Side-chain choices for a minibinder against a Dactylosporangium metal-binding domain protein

The chemical problem at this site was how to fit a helix against a surface made mostly of loops, where aromatic rings lie among charged side chains and exposed backbone groups. A partner has to cover the rings while compensating any polar group that it takes out of water. The target was the mycothiol-dependent maleylpyruvate isomerase metal-binding domain-containing protein from Dactylosporangium, and the binder was a 72-residue miniprotein. Nothing was measured at the bench; every structure and outcome here came from a prediction model.

Target sequence: MTMNGADVLRSVALVRAAFADVPDDGWDRPAGTLSWTCWETMEHTADDLFAYAGQIAAPDSPQDAYLPFAWRPMREGGPSNTVFVEHSGGTLGLLRCLEACGAMLAGVVDAAPASRRGWHPDGTSDPEGFAAMGVVEVLVHAWDVADTVERPWNPPADLVTAVLDRLFVGLPAHEDPWRLLLWATGRAELPGHATRTGWRWDGRPLAER

Starting binder sequence: MKFDKRFKRFLRSMVFHFSRSMSYDPEDFISQVLDFARENYSPEEIDPEELEELLRKYKDNLDKLVEYVEER

Folding the sequences together gives this model.
Amino acid sequence: MTMNGADVLRSVALVRAAFADVPDDGWDRPAGTLSWTCWETMEHTADDLFAYAGQIAAPDSPQDAYLPFAWRPMREGGPSNTVFVEHSGGTLGLLRCLEACGAMLAGVVDAAPASRRGWHPDGTSDPEGFAAMGVVEVLVHAWDVADTVERPWNPPADLVTAVLDRLFVGLPAHEDPWRLLLWATGRAELPGHATRTGWRWDGRPLAER
Amino acid sequence: MKFDKRFKRFLRSMVFHFSRSMSYDPEDFISQVLDFARENYSPEEIDPEELEELLRKYKDNLDKLVEYVEER
């Protein structure tokens, strides 16, 4: 099953629907045990989608580095992003910016030839791989904020399975793909297995590994 | 030891990536930078022992690592 721009669009639409009712000041607490606020975590997610789009948007993308967009933290200890959202835009502004960055990645993924390659430290990847990477960032960072903003977050199993199949080959079998993805990204326990630290995906097309 | 533009771009990208990691692992960072250097440079261009020493010196202050390398 090949991931594409529709999967990216679906992921950000699910996040928008899940968090649409969060009060504007509901994002100001830390995301779980993280040093970033929920606001900063979602800004980082939007920035990931933007950066991934950048890596495959043009045919001459660097094959050994990120594009040199300028990035800086807005505060000491915050995420270093190119994309930030005006805090006065509130929940609606935040979620619209997330969807806009998702749409940028989706459009680029669908327009790029399958032979396009963009650099990522966890494997130089193709448009399908960048779609999968975008989706995983959306899914897991929504989990990072969900308890603090007091909203349920239960992504569809088919979307989670697609991400696992593309990026996390060789994981143990488990009946709940969402629990497996959370474990694979160092977020949850999986019975019988050590907690993951220093986890990585493999972004390379399967044939190029 | 001197660093060319290619190494500087790679290092800046790795520092950016790991600076945004919610679970920073310095050994993983060091391993990946050493792997890149070994794959793309001779020991006369970038000595792997000197590079490892530099990376370990700055493993807890990656912004300073970038500053050091870009000034050389």
């Amino acid at each position: 099953m090949t991931m594409n721009g529709a999967d990216v669009l679906r992921s950000v639409a699910l996040v928008r629907a899940a968090f649409a009712d969060v009060p504007d000041d509901g994002w100001d607490r830390p995301a779980g045990t993280l040093s970033w606020t929920c606001w900063e975590t979602m800004e980082h997610t939007a920035d990931d989608l933007f950066a991934y789009a950048g890596q495959i948007a043009a045919p001459d993308s660097p094959q050994d580095a990120y594009l040199p967009f300028a990035w800086r933290p807005m505060r000491e200890g915050g995420p270093s992003n190119t994309v930030f959202v005006e805090h006065s835009g509130g929940t609606l502004g935040l979620l619209r910016c997330l969807e806009a960055c998702g749409a940028m990645l989706a459009g680029v993924v669908d327009a790029a030839p399958a032979s396009r390659r963009g650099w990522h430290p966890d494997g130089t990847s193709d448009p399908e791989g960048f779609a999968a990477m975008g989706v995983v960032e959306v899914l897991v960072h929504a989990w990072d904020v969900a308890d603090t903003v007091e909203r349920p977050w239960n992504p569809p199993a088919d979307l989670v399975t697609a991400v696992l199949d593309r990026l996390f080959v060789g994981l143990p079998a488990h009946e709940d793909p969402w629990r497996l993805l959370l474990w694979a990204t160092g977020r949850a326990e999986l019975p019988g297995h050590a907690t993951r630290t220093g986890w990585r995906w493999d972004g390379r097309p399967l044939a190029e590994r | 030891m001197k660093f060319d533009k290619r190494f500087k771009r790679f290092l800046r990208s790795m520092v950016f990536h790991f600076s945004r990691s919610m679970s920073y692992d310095p050994e993983d960072f060091i391993s990946q930078v050493l792997d890149f250097a070994r794959e793309n440079y001779s020991p006369e261009e970038i000595d792997p022992e000197e590079l490892e020493e530099l990376l370990r010196k700055y493993k807890d202050n990656l912004d300073k690592l970038v500053e050091y390398v870009e000034e050389r």

The binder's first helix ran from target D64, past W119, Y66 and W71, to H44, while the following loop and second helix added contacts alongside. Each mutant was made from the current lead, initially the starting design, and compared with it. Edits always refer to the binder.

The first mutant was F10→D, in the first helix, where the phenylalanine had rested against target W119. It was predicted to impair binding. The binder could no longer be placed reliably, so there were no new contacts to read. A short carboxylate is probably a poor substitute for a ring beside tryptophan, especially with the acidic target D64 nearby.

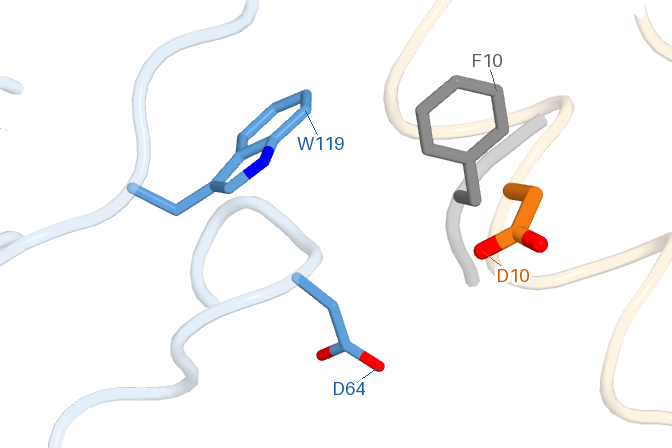
F10→D near target D64 and W119, with the old side chain in gray, the new one in orange and target residues in blue. The close-ups each come from a single predicted structure, whose polar contacts are dashed; some don't hold up in repeat predictions, and the text doesn't count them.

F10→K/S13→L/Q32→H replaced the same ring along with binder S13, which sat against target A65, Y66 and W119 and hydrogen-bonded to the Y66 backbone. Binder Q32, in the second helix, had only grazed target P121, D122 and R200. The combination was predicted to impair binding severely and gave no dependable pose. Losing the ring or crowding the serine's site could each have done the damage.

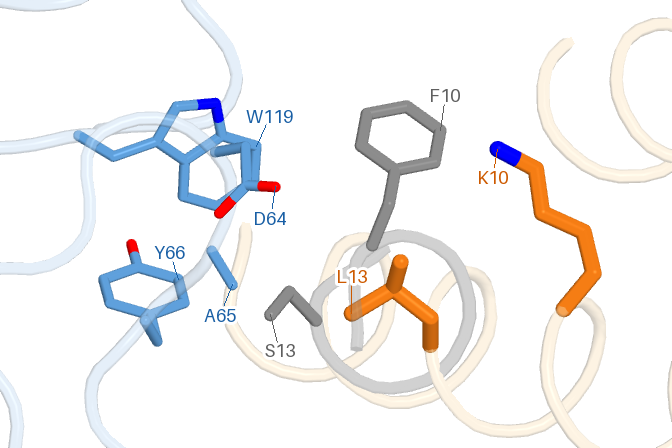
S13→L and F10→K with target D64, A65, Y66 and W119.

F10→H put an imidazole where the phenyl ring had met target W119. This was predicted to improve binding greatly, and the mutant became the current lead. The histidine kept the W119 contact and added a hydrogen bond to the backbone of target D64. Binder F36 also settled against D64, while binder R9 lost its salt bridge to it. Histidine probably suited this spot because it offers both a flat face for the tryptophan and a polar edge for the backbone.

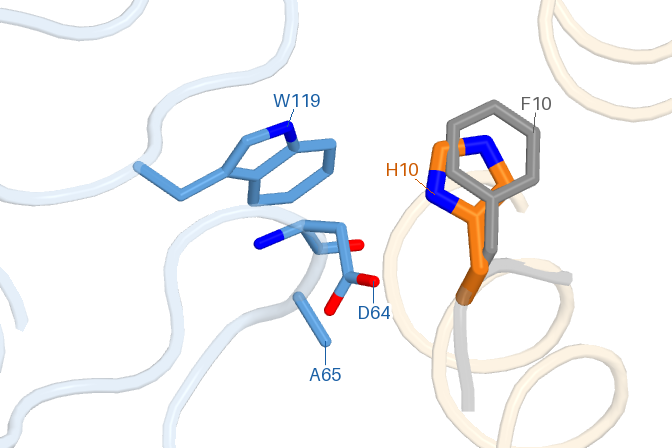
F10→H beside target D64, A65 and W119.

S13→Y/F16→W/H17→I altered the middle of the first helix, where the serine bonded to the target Y66 backbone, the phenylalanine lay against target Y66 and W71, and the histidine touched target P121. Predicted binding was greatly impaired, and no trustworthy complex emerged. Two enlarged side chains may have held the helix off the loops, although no single edit could be blamed.

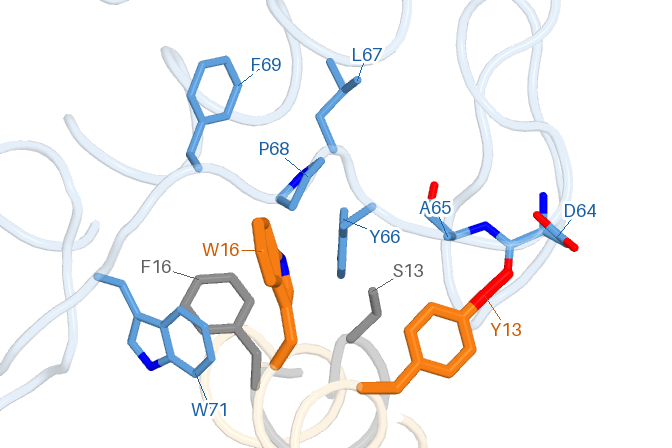
S13→Y and F16→W along the target loop that includes A65, Y66, F69 and W71.

In R12→I/F16→L/H17→L, aliphatic side chains replaced the arginine leaning on target W71, the phenylalanine on Y66 and W71, and the histidine on P121. This was also predicted to impair binding severely, leaving the binder's position uncertain. Hydrophobic surface alone apparently could not stand in for the shapes and polar groups removed.

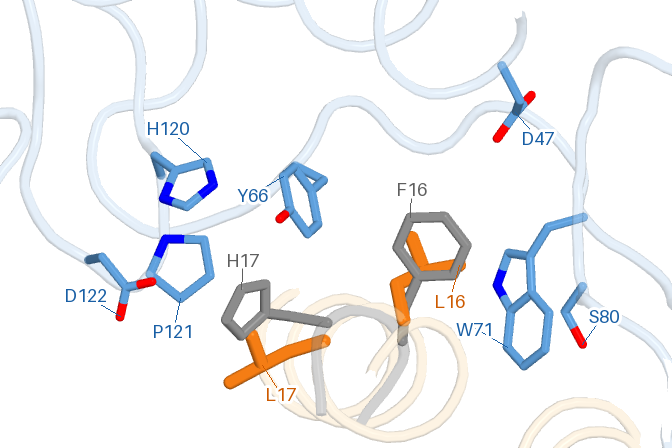
F16→L and H17→L near target Y66, W71, S80 and P121.

H17→T changed only the histidine that lay on target P121. It was predicted to impair binding. Yet the threonine still touched P121 and gained a hydrogen bond to target Y66, while binder S23 bonded to target W199 and binder D28 pressed against target R200. These contacts did not explain the loss, though a flat ring may cover proline better than a small branched side chain does.

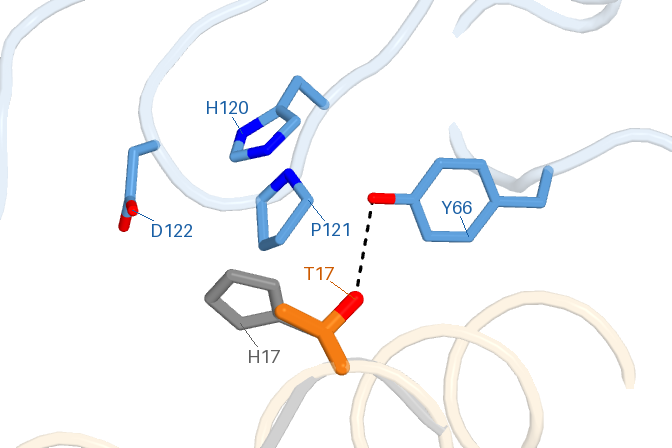
H17→T with target Y66, H120, P121 and D122.

M14→W enlarged a first-helix methionine that contacted target W119 and P121. The model predicted impaired binding. Tryptophan reached the same partners, but binder R12 came off target W71, and binder S23 picked up packing and a backbone hydrogen bond at target W199. Such distant changes suggested that the rigid indole had shifted the binder, where flexible methionine could adapt.

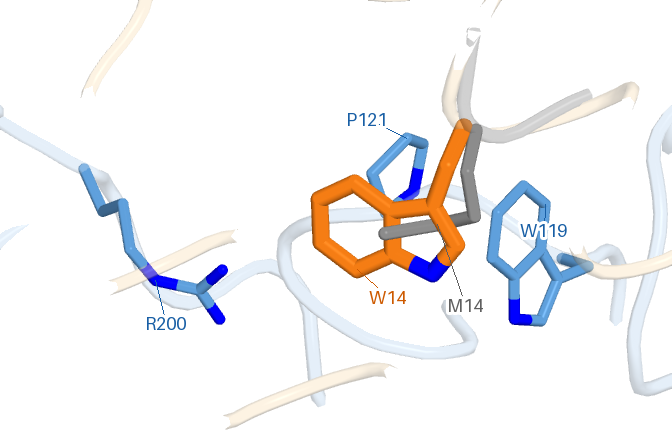
M14→W near target W119, P121 and R200.

M22→K placed a charge in the loop after the first helix, where the current lead's methionine touched target L34 and R187. Predicted binding was essentially unchanged, and the edit was not kept. Lysine retained both contacts, with its charge close to that of R187, and binder Q32 gained a hydrogen bond to target R200. Its long aliphatic stem probably did much the same job as methionine.

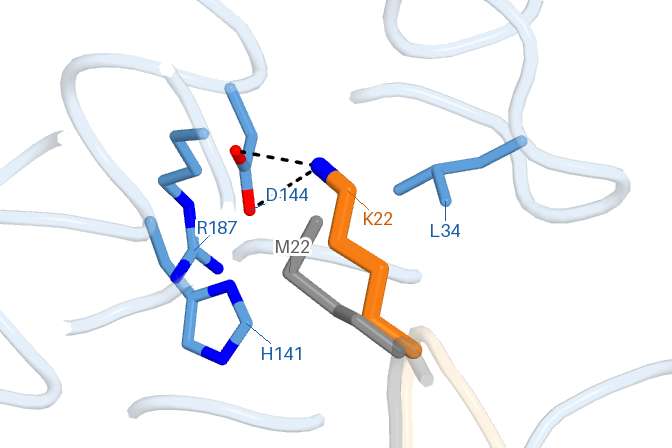
M22→K among target L34, H141, D144 and R187.

S13→W changed only the serine that nestled among target A65, Y66 and W119 and bonded to the Y66 backbone. It was predicted to impair binding drastically, with no reliable placement of the binder. The likely reason was that an indole neither fitted the space nor replaced the hydroxyl's bond. That reading also agreed with the earlier mutants carrying leucine or tyrosine here.

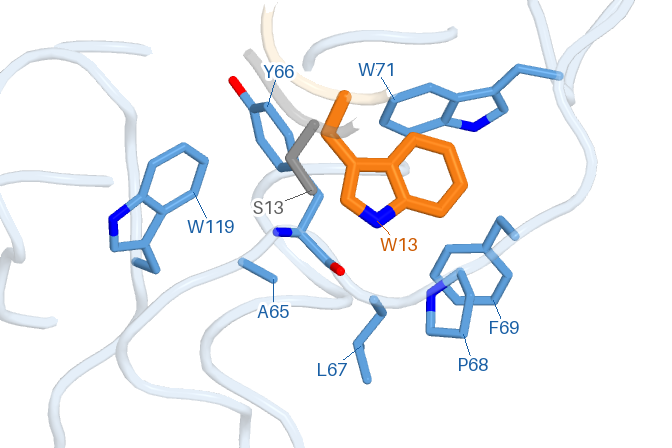
S13→W with target A65, Y66, F69, W71 and W119.

Q32→R lengthened a second-helix glutamine that, in the current lead, lay against target R200. The edit was predicted to improve binding and was carried forward with binder H10. Arginine formed a salt bridge with target D122, packed against P121 and R200, and hydrogen-bonded to the P121 backbone. Reaching the carboxylate and the backbone evidently outweighed having the positive R200 so close.

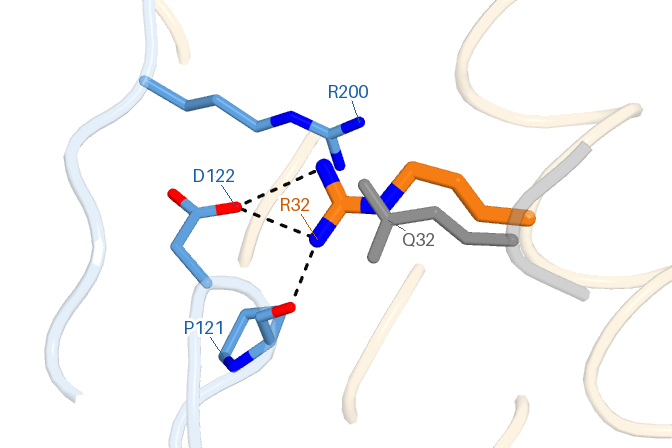
Q32→R beside target P121, D122 and R200.

R20→L/S23→L/D28→E spanned both helices and their connecting loop. Binder R20 had lain against target W36 and H44, hydrogen-bonded to H44 and to the H44 and S80 backbones, and paired with D47 and D48. Binder S23 had only brushed target T197 and G198, as binder D28 had target R200. The mutant was predicted to impair binding greatly. Binder L20 packed among target W36, H44, P79 and S80 without any polar bonds, and the other new residues stayed peripheral. Binder M22 and R32 lost their packing on target R187 and R200, respectively. The missing polar bonds at position 20 were a plausible cause, though not an isolated one.

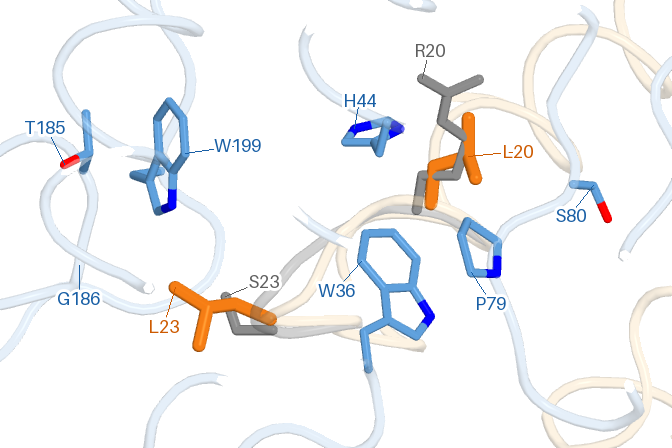
R20→L and S23→L with target W36, H44, P79, S80 and W199.

R20→N exchanged that arginine, with its network around target H44, D47, D48 and S80, for a short neutral amide. Binding was predicted to stay about the same, so the current lead stood. Asparagine kept the packing on target W36 and H44 and the bond to the S80 backbone. Binder F16 gained contact with target S80, and binder M14 left target P121. The salt bridges thus seemed dispensable, perhaps because they only just repaid the cost of removing water from the charges.

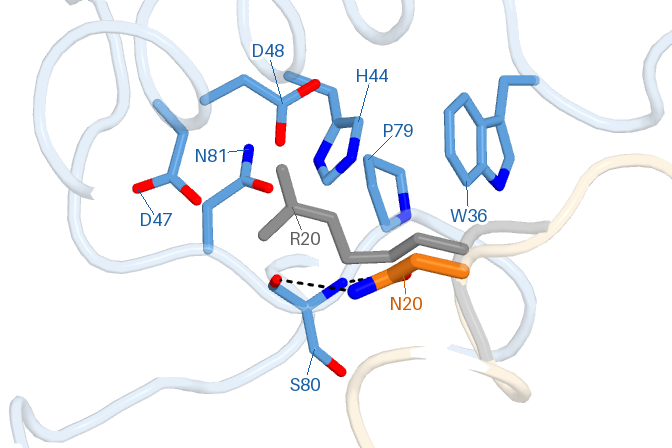
R20→N near target W36, H44, D47, D48 and S80.

R32→I substituted a branched hydrocarbon for the arginine that engaged target P121, D122 and R200. This was predicted to impair binding. Isoleucine touched only R200. Elsewhere, binder H17 bonded to target Y66 and binder D28 met target R200, while binder R12 left target W71. The result supported the idea that arginine's value here lay in its reach and its polar tip.

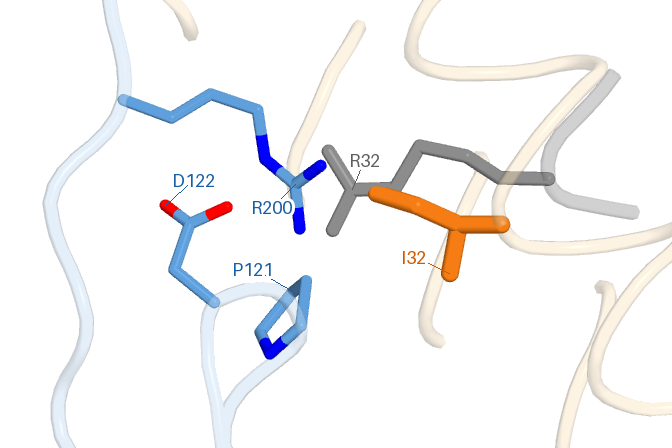
R32→I beside target P121, D122 and R200.

R20→V/D28→F/F36→L replaced the arginine bonded around target H44 and S80, the aspartate at the fringe of target R200, and a second-helix phenylalanine on target D64. A large impairment of binding was predicted. Valine scarcely reached target W36, H44 and S80, binder F28 met target G198, and binder L36 had no consistent partner. Other contacts rearranged too, with binder H10 losing its packing on target W119 and binder R32 its packing on P121, although binder R9 regained its salt bridge to target D64. Shortening side chains at both ends of the interface may have unseated the binder.

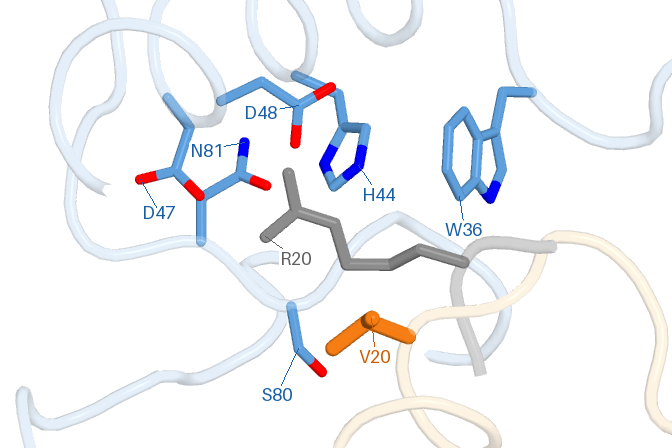
R20→V with target W36, H44, D47, D48 and S80.

F16→I/R20→N/M22→Q changed the ring on target Y66 and W71, the arginine at target H44 and S80, and the methionine on target L34 and R187. Together these were predicted to improve binding, and all three passed into the current lead. Isoleucine touched only W71, and glutamine only L34. Asparagine fitted against target W36, H44 and S80 and bonded to the S80 backbone, while binder R12 lost its packing on W71. The contacts offered no obvious explanation for the gain. Since R20→N alone had been neutral, the benefit presumably required at least one of the other edits.

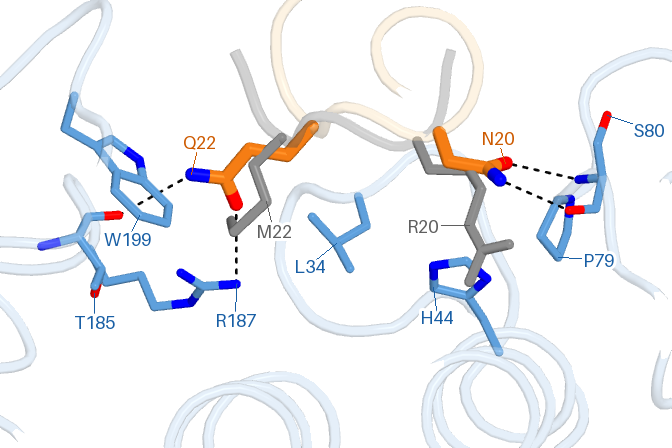
R20→N and M22→Q near target L34, H44, S80 and R187.

Q22→M restored methionine where the glutamine touched target L34. It was predicted to make little difference to binding, and glutamine stayed. Methionine lay against target R187 instead, so this loop position again looked tolerant. By elimination, F16→I became the likeliest source of the preceding gain, at least in the company of binder N20.

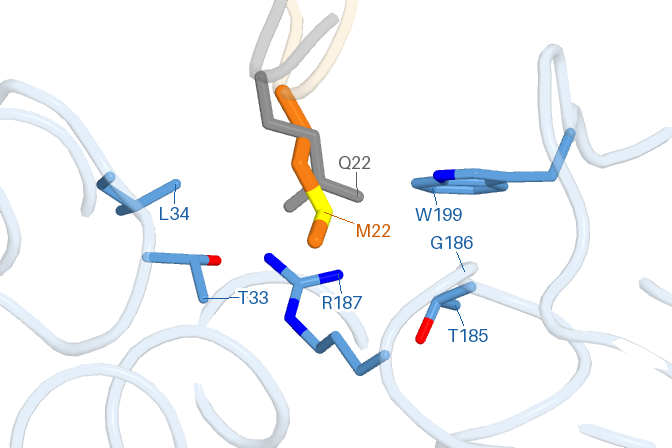
Q22→M among target T33, L34, R187 and W199.

R6→L/H17→S/N20→V ran the length of the first helix. The arginine had formed a salt bridge with target D64, the histidine had covered target P121, and the asparagine had bonded to the target S80 backbone. The mutant was predicted to impair binding severely. Leucine touched D64 without pairing its charge, serine only skimmed target Y66 and P121, and valine kept target W36 and H44 but lost S80. Binder F36 also came away from D64. Each edit removed an interaction, so any or all could have contributed.

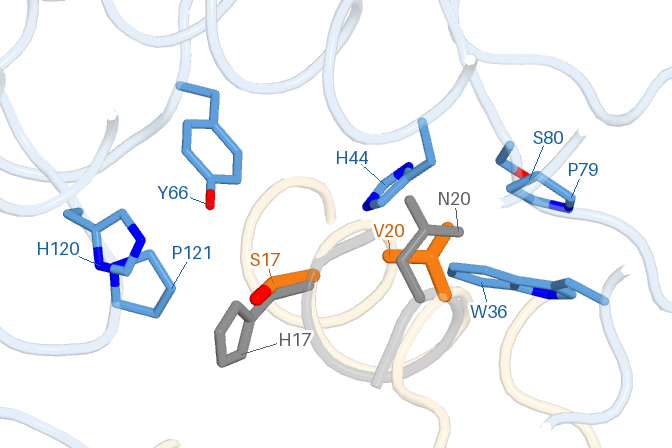
N20→V and H17→S with target W36, H44, Y66, S80 and P121.

The best design overall carried F10→H/F16→I/R20→N/M22→Q/Q32→R. It was predicted to bind far better than the start, and its interface was modelled with confidence.

Final binder sequence: MKFDKRFKRHLRSMVIHFSNSQSYDPEDFISRVLDFARENYSPEEIDPEELEELLRKYKDNLDKLVEYVEER

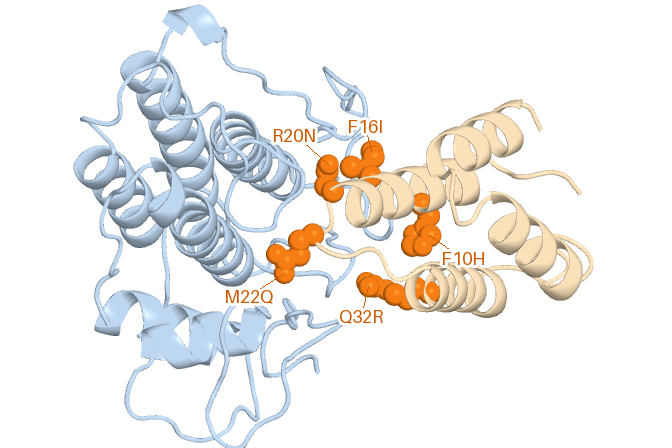
The whole final complex, with the target in pale blue, the binder in pale orange and side chains that differ from the start as orange spheres.

Against this target, the predictions favored side chains that combined close packing with a hydrogen bond to loop backbone. On the binder, that meant histidine at 10 for target W119 and the D64 backbone, a small serine at 13 for the Y66 backbone, and asparagine or arginine at 20 for W36, H44 and the S80 backbone. It also meant arginine at binder position 32, reaching the target P121 backbone and D122. Around these, the predictions preferred binder M14 and H17 over target P121, and probably binder I16 against target W71. Binder R6 and F36 flanked target D64, though neither was tested alone, and binder position 22 accepted methionine, lysine or glutamine.

The predictions disfavored bulk at binder position 13, aspartate at 10, tryptophan at 14, threonine at 17 and isoleucine at 32. Aliphatic residues at 20 were also suspect, since every mutant carrying one fared much worse, albeit always with other edits. Extra contacts did not guarantee better predicted binding, and matching each side chain's size and polarity to its own patch of the target appeared to matter more.